The surface this nanobody covers is a patch of helix, strand and loop that mixes positively charged, polar and aromatic side chains. It belongs to a farnesol dehydrogenase-like protein from Calyptratae flies, and the sequence shown may be just one domain.

Target: MERWTNKIAVVTGASAGIGAATCKSLAEKGMIVVGLARRVETMESQTRPLIAKEFQRNFYTHKCDVSDEKSVKTAFAWIVKNFGGVDVLVNNAGIAKTGRIVDADESMLRDTININVLGVV

Starting nanobody: QVQLVESGGGLVQAGGSLTLSCVASGRTSDITDMGWFRQAPGKEREFVAAIRWKIGFTNYADSVKGRFTISRDDAKNTVYLQMNSLKPEETAVYYCAAGGRYGDIDDIESYDYWGQGTQVTVSS

Computed backbone of the complex, before any changes:
């Protein structure tokens, strides 16, 4: 994981389940992790405490409704302002019932952020 | 607790340069960001520059971009602010700040620890 140390990971659906567990795993491996979910309070109360104390400072949160294009653009603009970009995107919010959510994500990411989708090789 | 000690302030003519430094001590492992704010007489304390410590990402107030450079020495827990082409309106007390609140890099509320400040005076 040394090649991923200090890389920026964004995890959608980060307040519970697989998303929260992914945040824990990536933060504990030395990545900076930005958790996205509709409610920041839930990520702070439920996801952050899962992370071992010495790695909790690697975890950041921001409100994001992945079904709302404006919410997604706002969250990623915040990430660019605060971290300079995104290296890995982990989409744990599931498949949206429309393709526009995926298209909006790719368009915004191609325009402002150089992103690698999380791929285990 | 984290303690911050600034140095490098002083009197300089307009167009001149100064380098500020800030040494952090104490429980520094909890610091996520370090930076500089300034306060002119009668004004609110305002953001100048900061560095996100772990990744080295920097952010600057628009008024100082291109003239100020923030950098770090990780081994010394020290942040530096190189200030070039100084203007009289940049006369202020400059405060070192350190944070661990997981917030916006340019938001004063993201910073928990503060130095006592160092005076910078830019004469016209």
């Amino acid at each position: 994981m040394e090649r991923w140390t200090n890389k920026i990971a964004v995890v959608t659906g980060a307040s519970a389940g697989i998303g929260a567990a992914t945040c824990k795993s990536l933060a504990e491996k030395g990545m900076i992790v930005v958790g996205l979910a509709r409610r920041v309070e839930t990520m702070e109360s439920q996801t952050r405490p899962l992370i071992a104390k010495e790695f909790q400072r690697n975890f950041y949160t921001h409100k994001c409704d992945v079904s709302d294009e404006k919410s997604v653009k706002t969250a990623f603009a915040w990430i660019v302002k605060n971290f300079g970009g995104v290296d890995v995107l982990v989409n744990n919010a599931g498949i949206a019932k429309t393709g526009r959510i995926v298209d909006a994500d790719e368009s915004m990411l191609r325009d402002t952020i150089n992103i690698n989708v999380l791929g285990v090789v | 607790q984290v303690q911050l000690v600034e140095s490098g302030g002083g009197l300089v003519q307009a167009g001149g340069s100064l380098t500020l430094s800030c040494v952090a001590s104490g429980r520094t492992s909890d610091i996520t960001d370090m930076g500089w704010f300034r306060q002119a007489p009668g004004k609110e304390r305002e953001f100048v520059a900061a560095i996100r410590w772990k990744i080295g990402f920097t952010n600057y107030a628009d008024s100082v971009k291109g003239r100020f450079t923030i950098s770090r020495d990780d081994a010394k827990n020290t942040v530096y602010l190189q200030m070039n082409s100084l203007k009289p309106e940049e006369t202020a007390v400059y405060y070192c700040a350190a944070g661990g609140r997981y917030g916006d890099i340019d938001d004063i509320e993201s910073y928990d620890y503060w130095g006592q400040g160092t005076q910078v005076t830019v004469s016209s």

Every structure and outcome here is a model's prediction, and none comes from an experiment. Residues are numbered sequentially along each chain, with no antibody numbering scheme. All mutations are in the binder, and each design is made from and compared with the template, the best design so far.

At the start, the binder's CDR2 and CDR3 loops meet around a target helix carrying W78, K81, N82 and F83. CDR2 also reaches target N6, I8 and I32, while CDR1 and CDR3 approach target R57.

Q: Does the design with T32->I and F57->M gain or lose affinity against the template?

A: It is predicted to lose affinity. In the template, T32 of CDR1 only grazes target R57 and Y60, while F57 of CDR2 lies against target K81, N82, F83 and G84. The new design has no reliable pose. Flexible methionine may replace a flat ring poorly, but either mutation could be responsible.

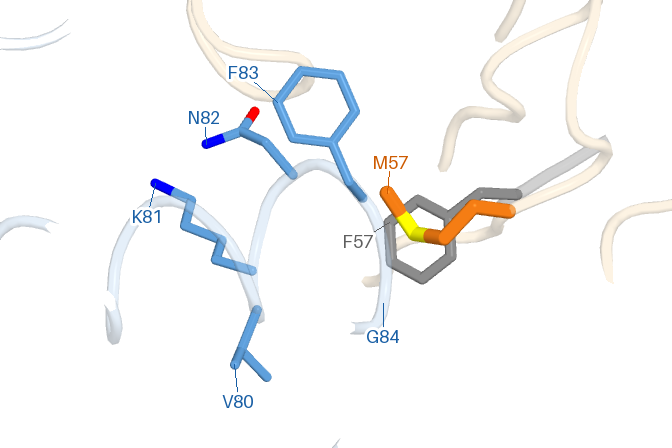
F57->M beside target V80 to G84, with the old side chain gray, the new one orange and target residues blue. In every panel, a dashed line is a polar contact in that particular model; the text follows the consensus of the predictions, so the two can differ.

Q: Do R52->T and D106->N strengthen binding to the target?

A: No, predicted binding gets much weaker. R52 in CDR2 hydrogen-bonds to the side chain and backbone of target N82 and rests on F83. D106 in CDR3 forms a salt bridge with target K81. Threonine lacks arginine's reach and asparagine lacks aspartate's charge, but with no dependable pose the two effects cannot be separated.

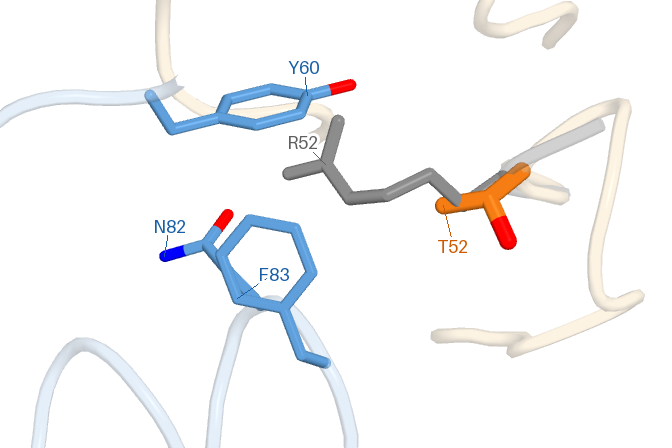
R52->T laid onto the template's pose, near target Y60, N82 and F83.

Q: Is R52->L worth making?

A: Probably not; binding is predicted to fall. Leucine still touches target F83 but cannot supply arginine's hydrogen bonds to N82, and binder Y102 loses contact with target R57. Hydrophobic packing alone seems insufficient here.

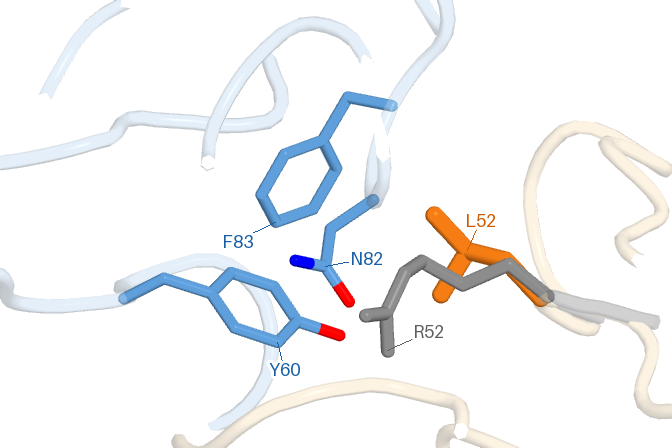
R52->L near target Y60, N82 and F83.

Q: Is it fair to say that the S29->D design outperforms the template?

A: No, predicted performance is on par. This CDR1 position hydrogen-bonds to target R57 through its backbone, which aspartate does as well as serine. Binder T32 gains contact with R57, but the new negative charge forms no salt bridge. The template stays.

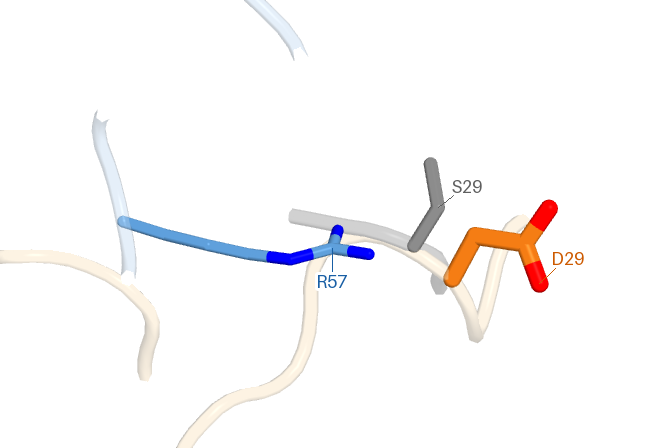
S29->D beside target R57.

Q: Does affinity rise or fall with S29->Y and D104->L?

A: It is predicted to fall sharply. In the template, S29 has its backbone bond to target R57, and D104 of CDR3 hydrogen-bonds to and rests against target W78 while pairing with K81. Leucine can neither accept that hydrogen bond nor pair charges, and tyrosine adds bulk. The pose is uncertain, and either may contribute.

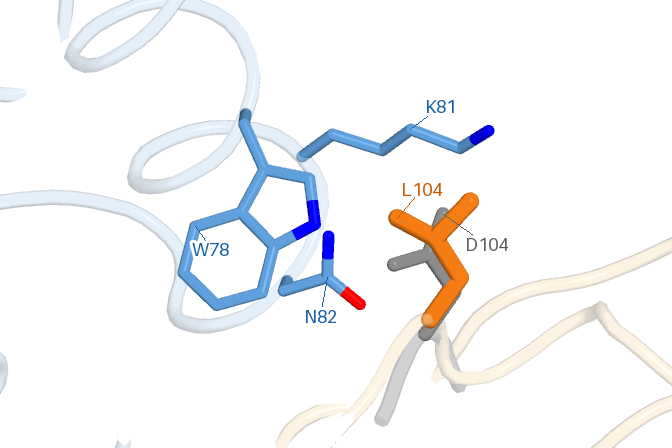
D104->L near target W78, K81 and N82.

Q: Do F57->Y and D104->K strengthen binding?

A: No, modelled binding is far weaker. Tyrosine adds a hydroxyl to the ring covering target K81 to G84. Lysine puts a positive charge where D104 pairs with target K81, so repulsion is plausible. No trustworthy pose emerges, and the pair does not reveal what tyrosine does alone.

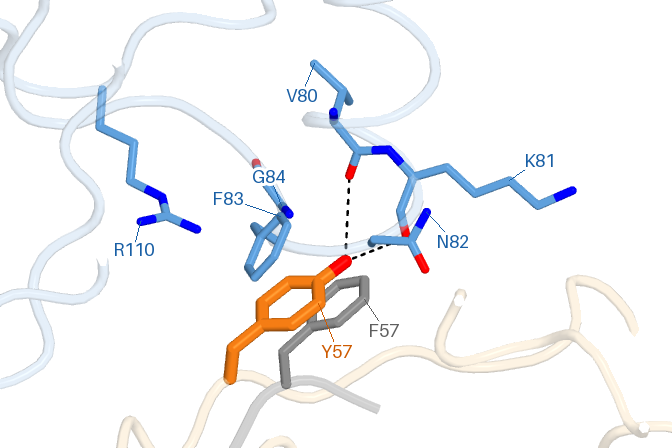
F57->Y with target V80 to G84 and R110.

Q: Would N59->L be worthwhile?

A: Probably, yes. A gain in binding is predicted. N59 in CDR2 hydrogen-bonds to the backbone of target K81, whereas leucine packs against that residue. Lysine has a long hydrocarbon stem, which may suit a nonpolar neighbour. Binder R52 also trades its bond to the side chain of target N82 for one to Y60. This design becomes the template.

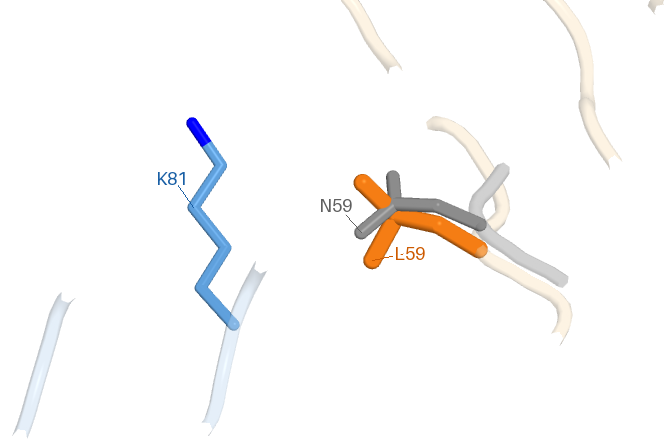
N59->L beside target K81.

Q: Does the D104->A design outperform the template?

A: No, the two are predicted to be level. In this template D104 hydrogen-bonds to target W78 and leans on it, without a salt bridge to K81. Alanine keeps the touch and drops the bond, suggesting that the bond is dispensable. D104 is retained.

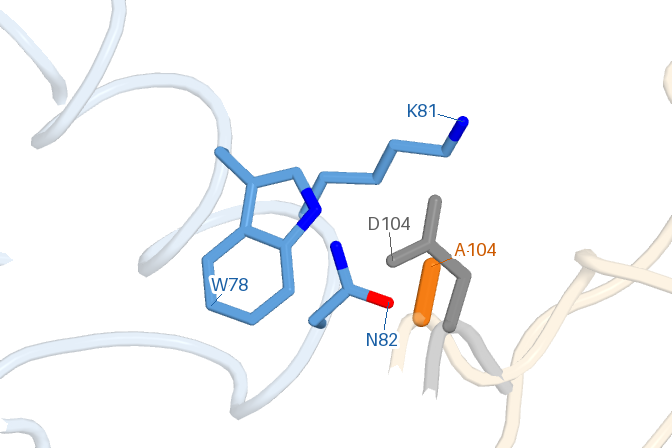
D104->A near target W78, K81 and N82.

Q: What happens to affinity with S29->Y and D104->W?

A: A large loss is predicted. S29 now only brushes target R57, while D104 sits against target W78. Both small residues become bulky aromatics, and the model cannot place the binder with confidence. Crowding is possible at either site.

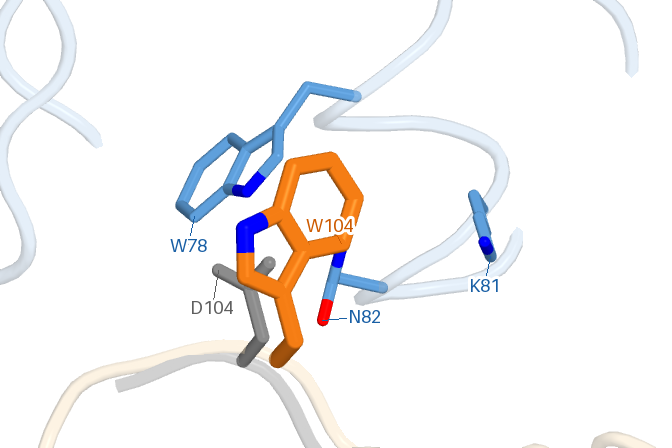
D104->W near target W78, K81 and N82.

Q: Does D104->Y on its own strengthen binding?

A: No, computed binding is much weaker. The template's aspartate touches and hydrogen-bonds to target W78, but the tyrosine design finds no convincing pose. Since alanine is tolerated, size is a likelier problem than lost charge. That also fits the designs carrying leucine, lysine or tryptophan here, although each has a second mutation.

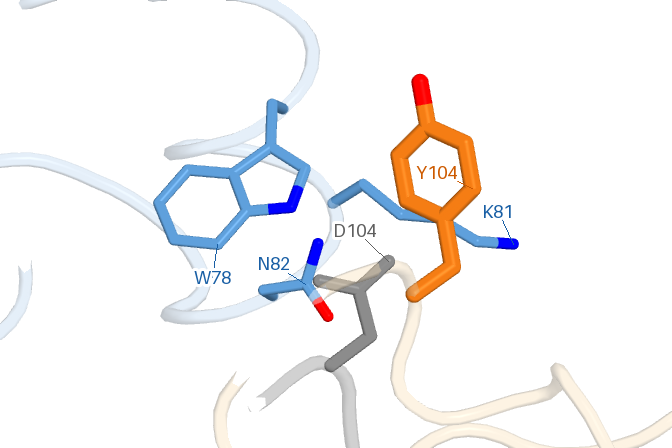
D104->Y near target W78, K81 and N82.

Q: Is there anything to gain from D106->S?

A: Not for binding; little change is expected. The salt bridge to target K81 becomes a hydrogen bond from serine, and binder R52 and D104 gain hydrogen bonds to target N82. These may offset the lost charge pair. The template keeps D106.

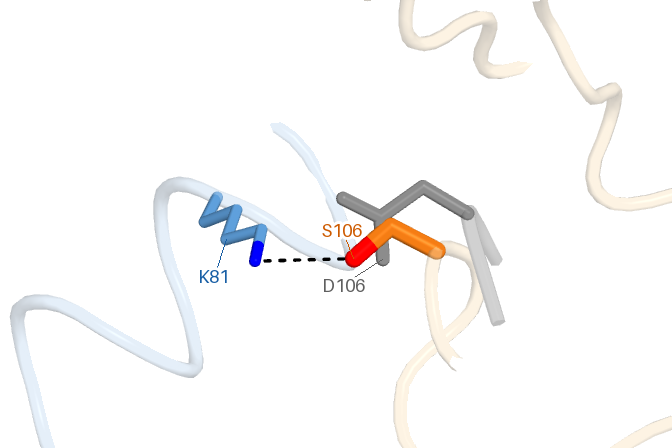
D106->S beside target K81.

Q: With L59 in place, does the R52->L design outperform the template?

A: No, it is predicted to underperform by a wide margin. R52 here hydrogen-bonds to target Y60 and the N82 backbone and lies against Y60 and F83. Leucine keeps only F83. Binder I55 also loses target F83, and binder Y102 loses target R48 and R57. New contacts from binder D104 and I105 to target N82 apparently do not compensate, so arginine may help seat both loops.

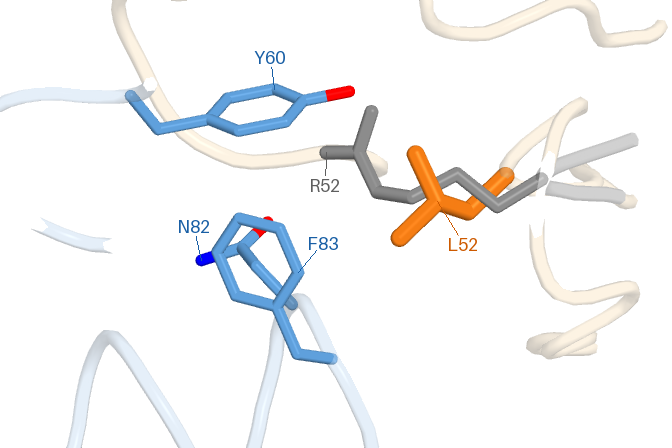
R52->L on the L59 template, near target Y60, N82 and F83.

Q: Does the design with D33->I and F57->Y gain or lose affinity?

A: It is predicted to gain affinity. Tyrosine preserves the ring's packing on target K81 to G84 and adds a hydrogen bond to the K81 backbone. Position 33 in CDR1 makes no lasting target contact as aspartate or isoleucine. The new bond is an appealing explanation, but an indirect effect of I33 cannot be excluded. Both mutations enter the template.

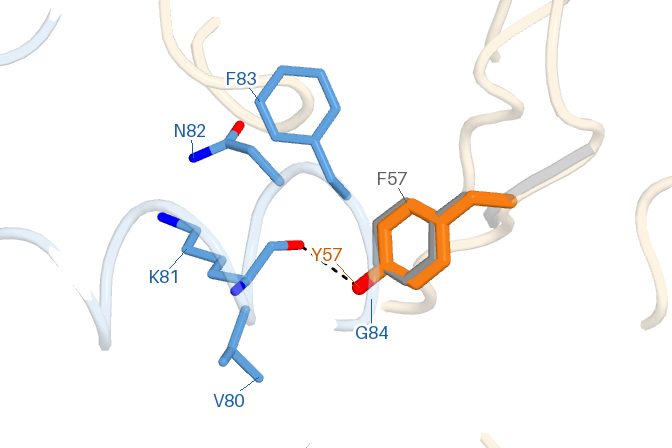
F57->Y beside target V80 to G84.

Q: Do T32->Y and I105->E strengthen binding?

A: No, predicted binding drops steeply. T32 now rests on target R57, and I105 in CDR3 packs against target N82 and hydrogen-bonds to it through the binder's backbone. Tyrosine may crowd the first site, or glutamate may be costly to bury at the second. Without a reliable pose, the cause remains open.

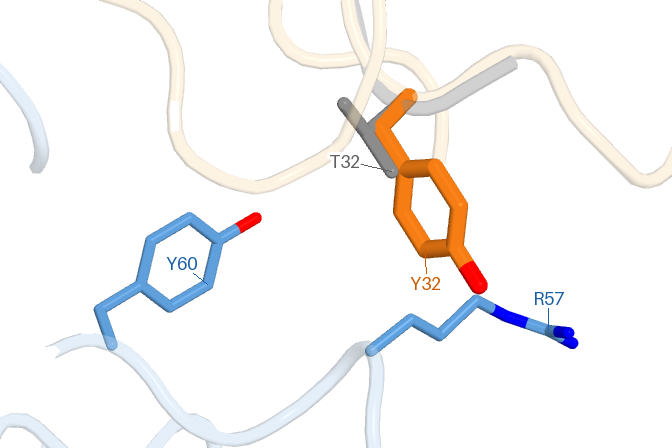
T32->Y laid onto the template's pose, near target R57 and Y60.

Q: Is R52->I worth a try?

A: Probably not; a large fall in binding is predicted, and the pose becomes uncertain. Short, branched isoleucine cannot reproduce arginine's hydrogen bonds to target Y60 and the N82 backbone, and may not reach F83. As with leucine and threonine, the long side chain with its polar tip is missing.

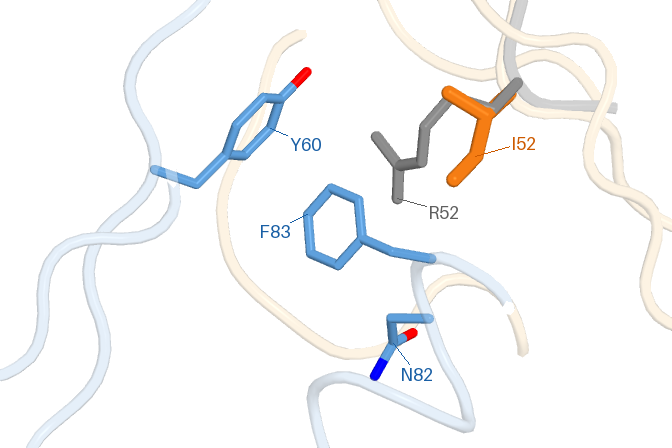
R52->I near target Y60, N82 and F83.

Q: Does the design with the reversal L59->N outperform the template?

A: No, it is predicted to underperform. Asparagine regains its hydrogen bond to the backbone of target K81 in place of leucine's packing. Binder R52 adds a bond to target N82, binder D104 packs on W78, and binder D106 packs on K81. These added contacts do not explain the decline, but leucine is now favored in two backgrounds and stays.

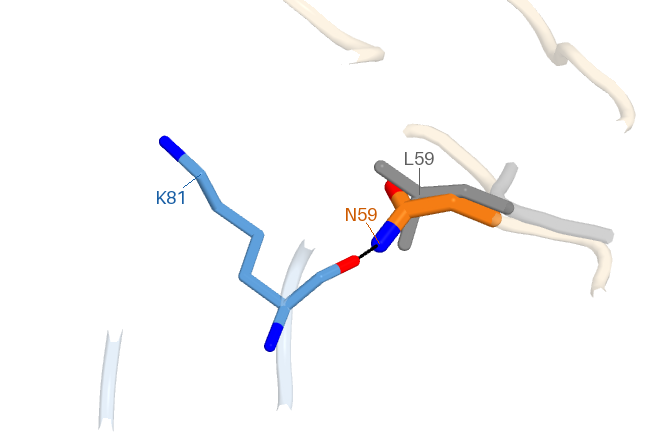
L59->N beside target K81.

The best design overall carries D33->I, F57->Y and N59->L. It is predicted to bind far better than the starting nanobody, with moderate confidence in the modelled interface.

Final nanobody: QVQLVESGGGLVQAGGSLTLSCVASGRTSDITIMGWFRQAPGKEREFVAAIRWKIGYTLYADSVKGRFTISRDDAKNTVYLQMNSLKPEETAVYYCAAGGRYGDIDDIESYDYWGQGTQVTVSS

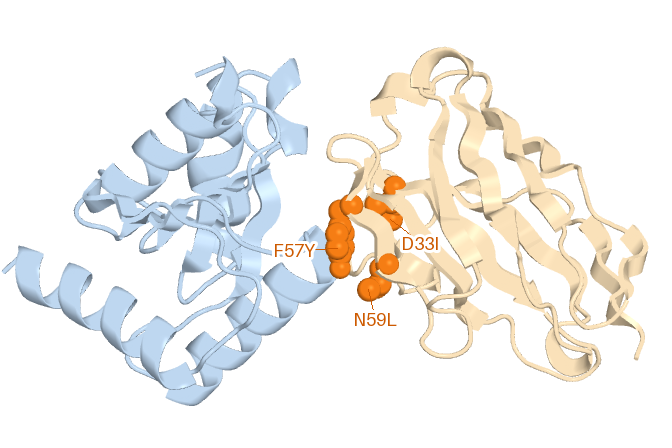
The final complex, with the target pale blue, the binder pale orange and side chains that differ from the start as orange spheres.

The predictions favor a binder that surrounds target K81, N82 and F83. Arginine is preferred at binder position 52, where it links target Y60 to the N82 backbone and rests on F83. Leucine at 59 does better against target K81 than asparagine. At 57 the predictions point to an aromatic ring across target K81 to G84, with tyrosine's advantage seen only together with I33.

In CDR3, position 104 beside target W78 favors a small residue, aspartate or alanine, and 106 accepts aspartate or serine as a polar partner for target K81. Binder I105 sits on target N82, and binder T32 on target R57, though neither is mutated alone. Binder K54 and I55 cover the area around target N6, and binder Y102 spans target R48, R57 and Y60; these are never varied, so their preferences are unknown.

The predictions argue most clearly against replacing R52 with a shorter, nonpolar residue or putting bulk at 104. A positive charge at 104, glutamate at 105 and larger residues at 29 or 32 also warrant caution, although that evidence comes only from paired mutations.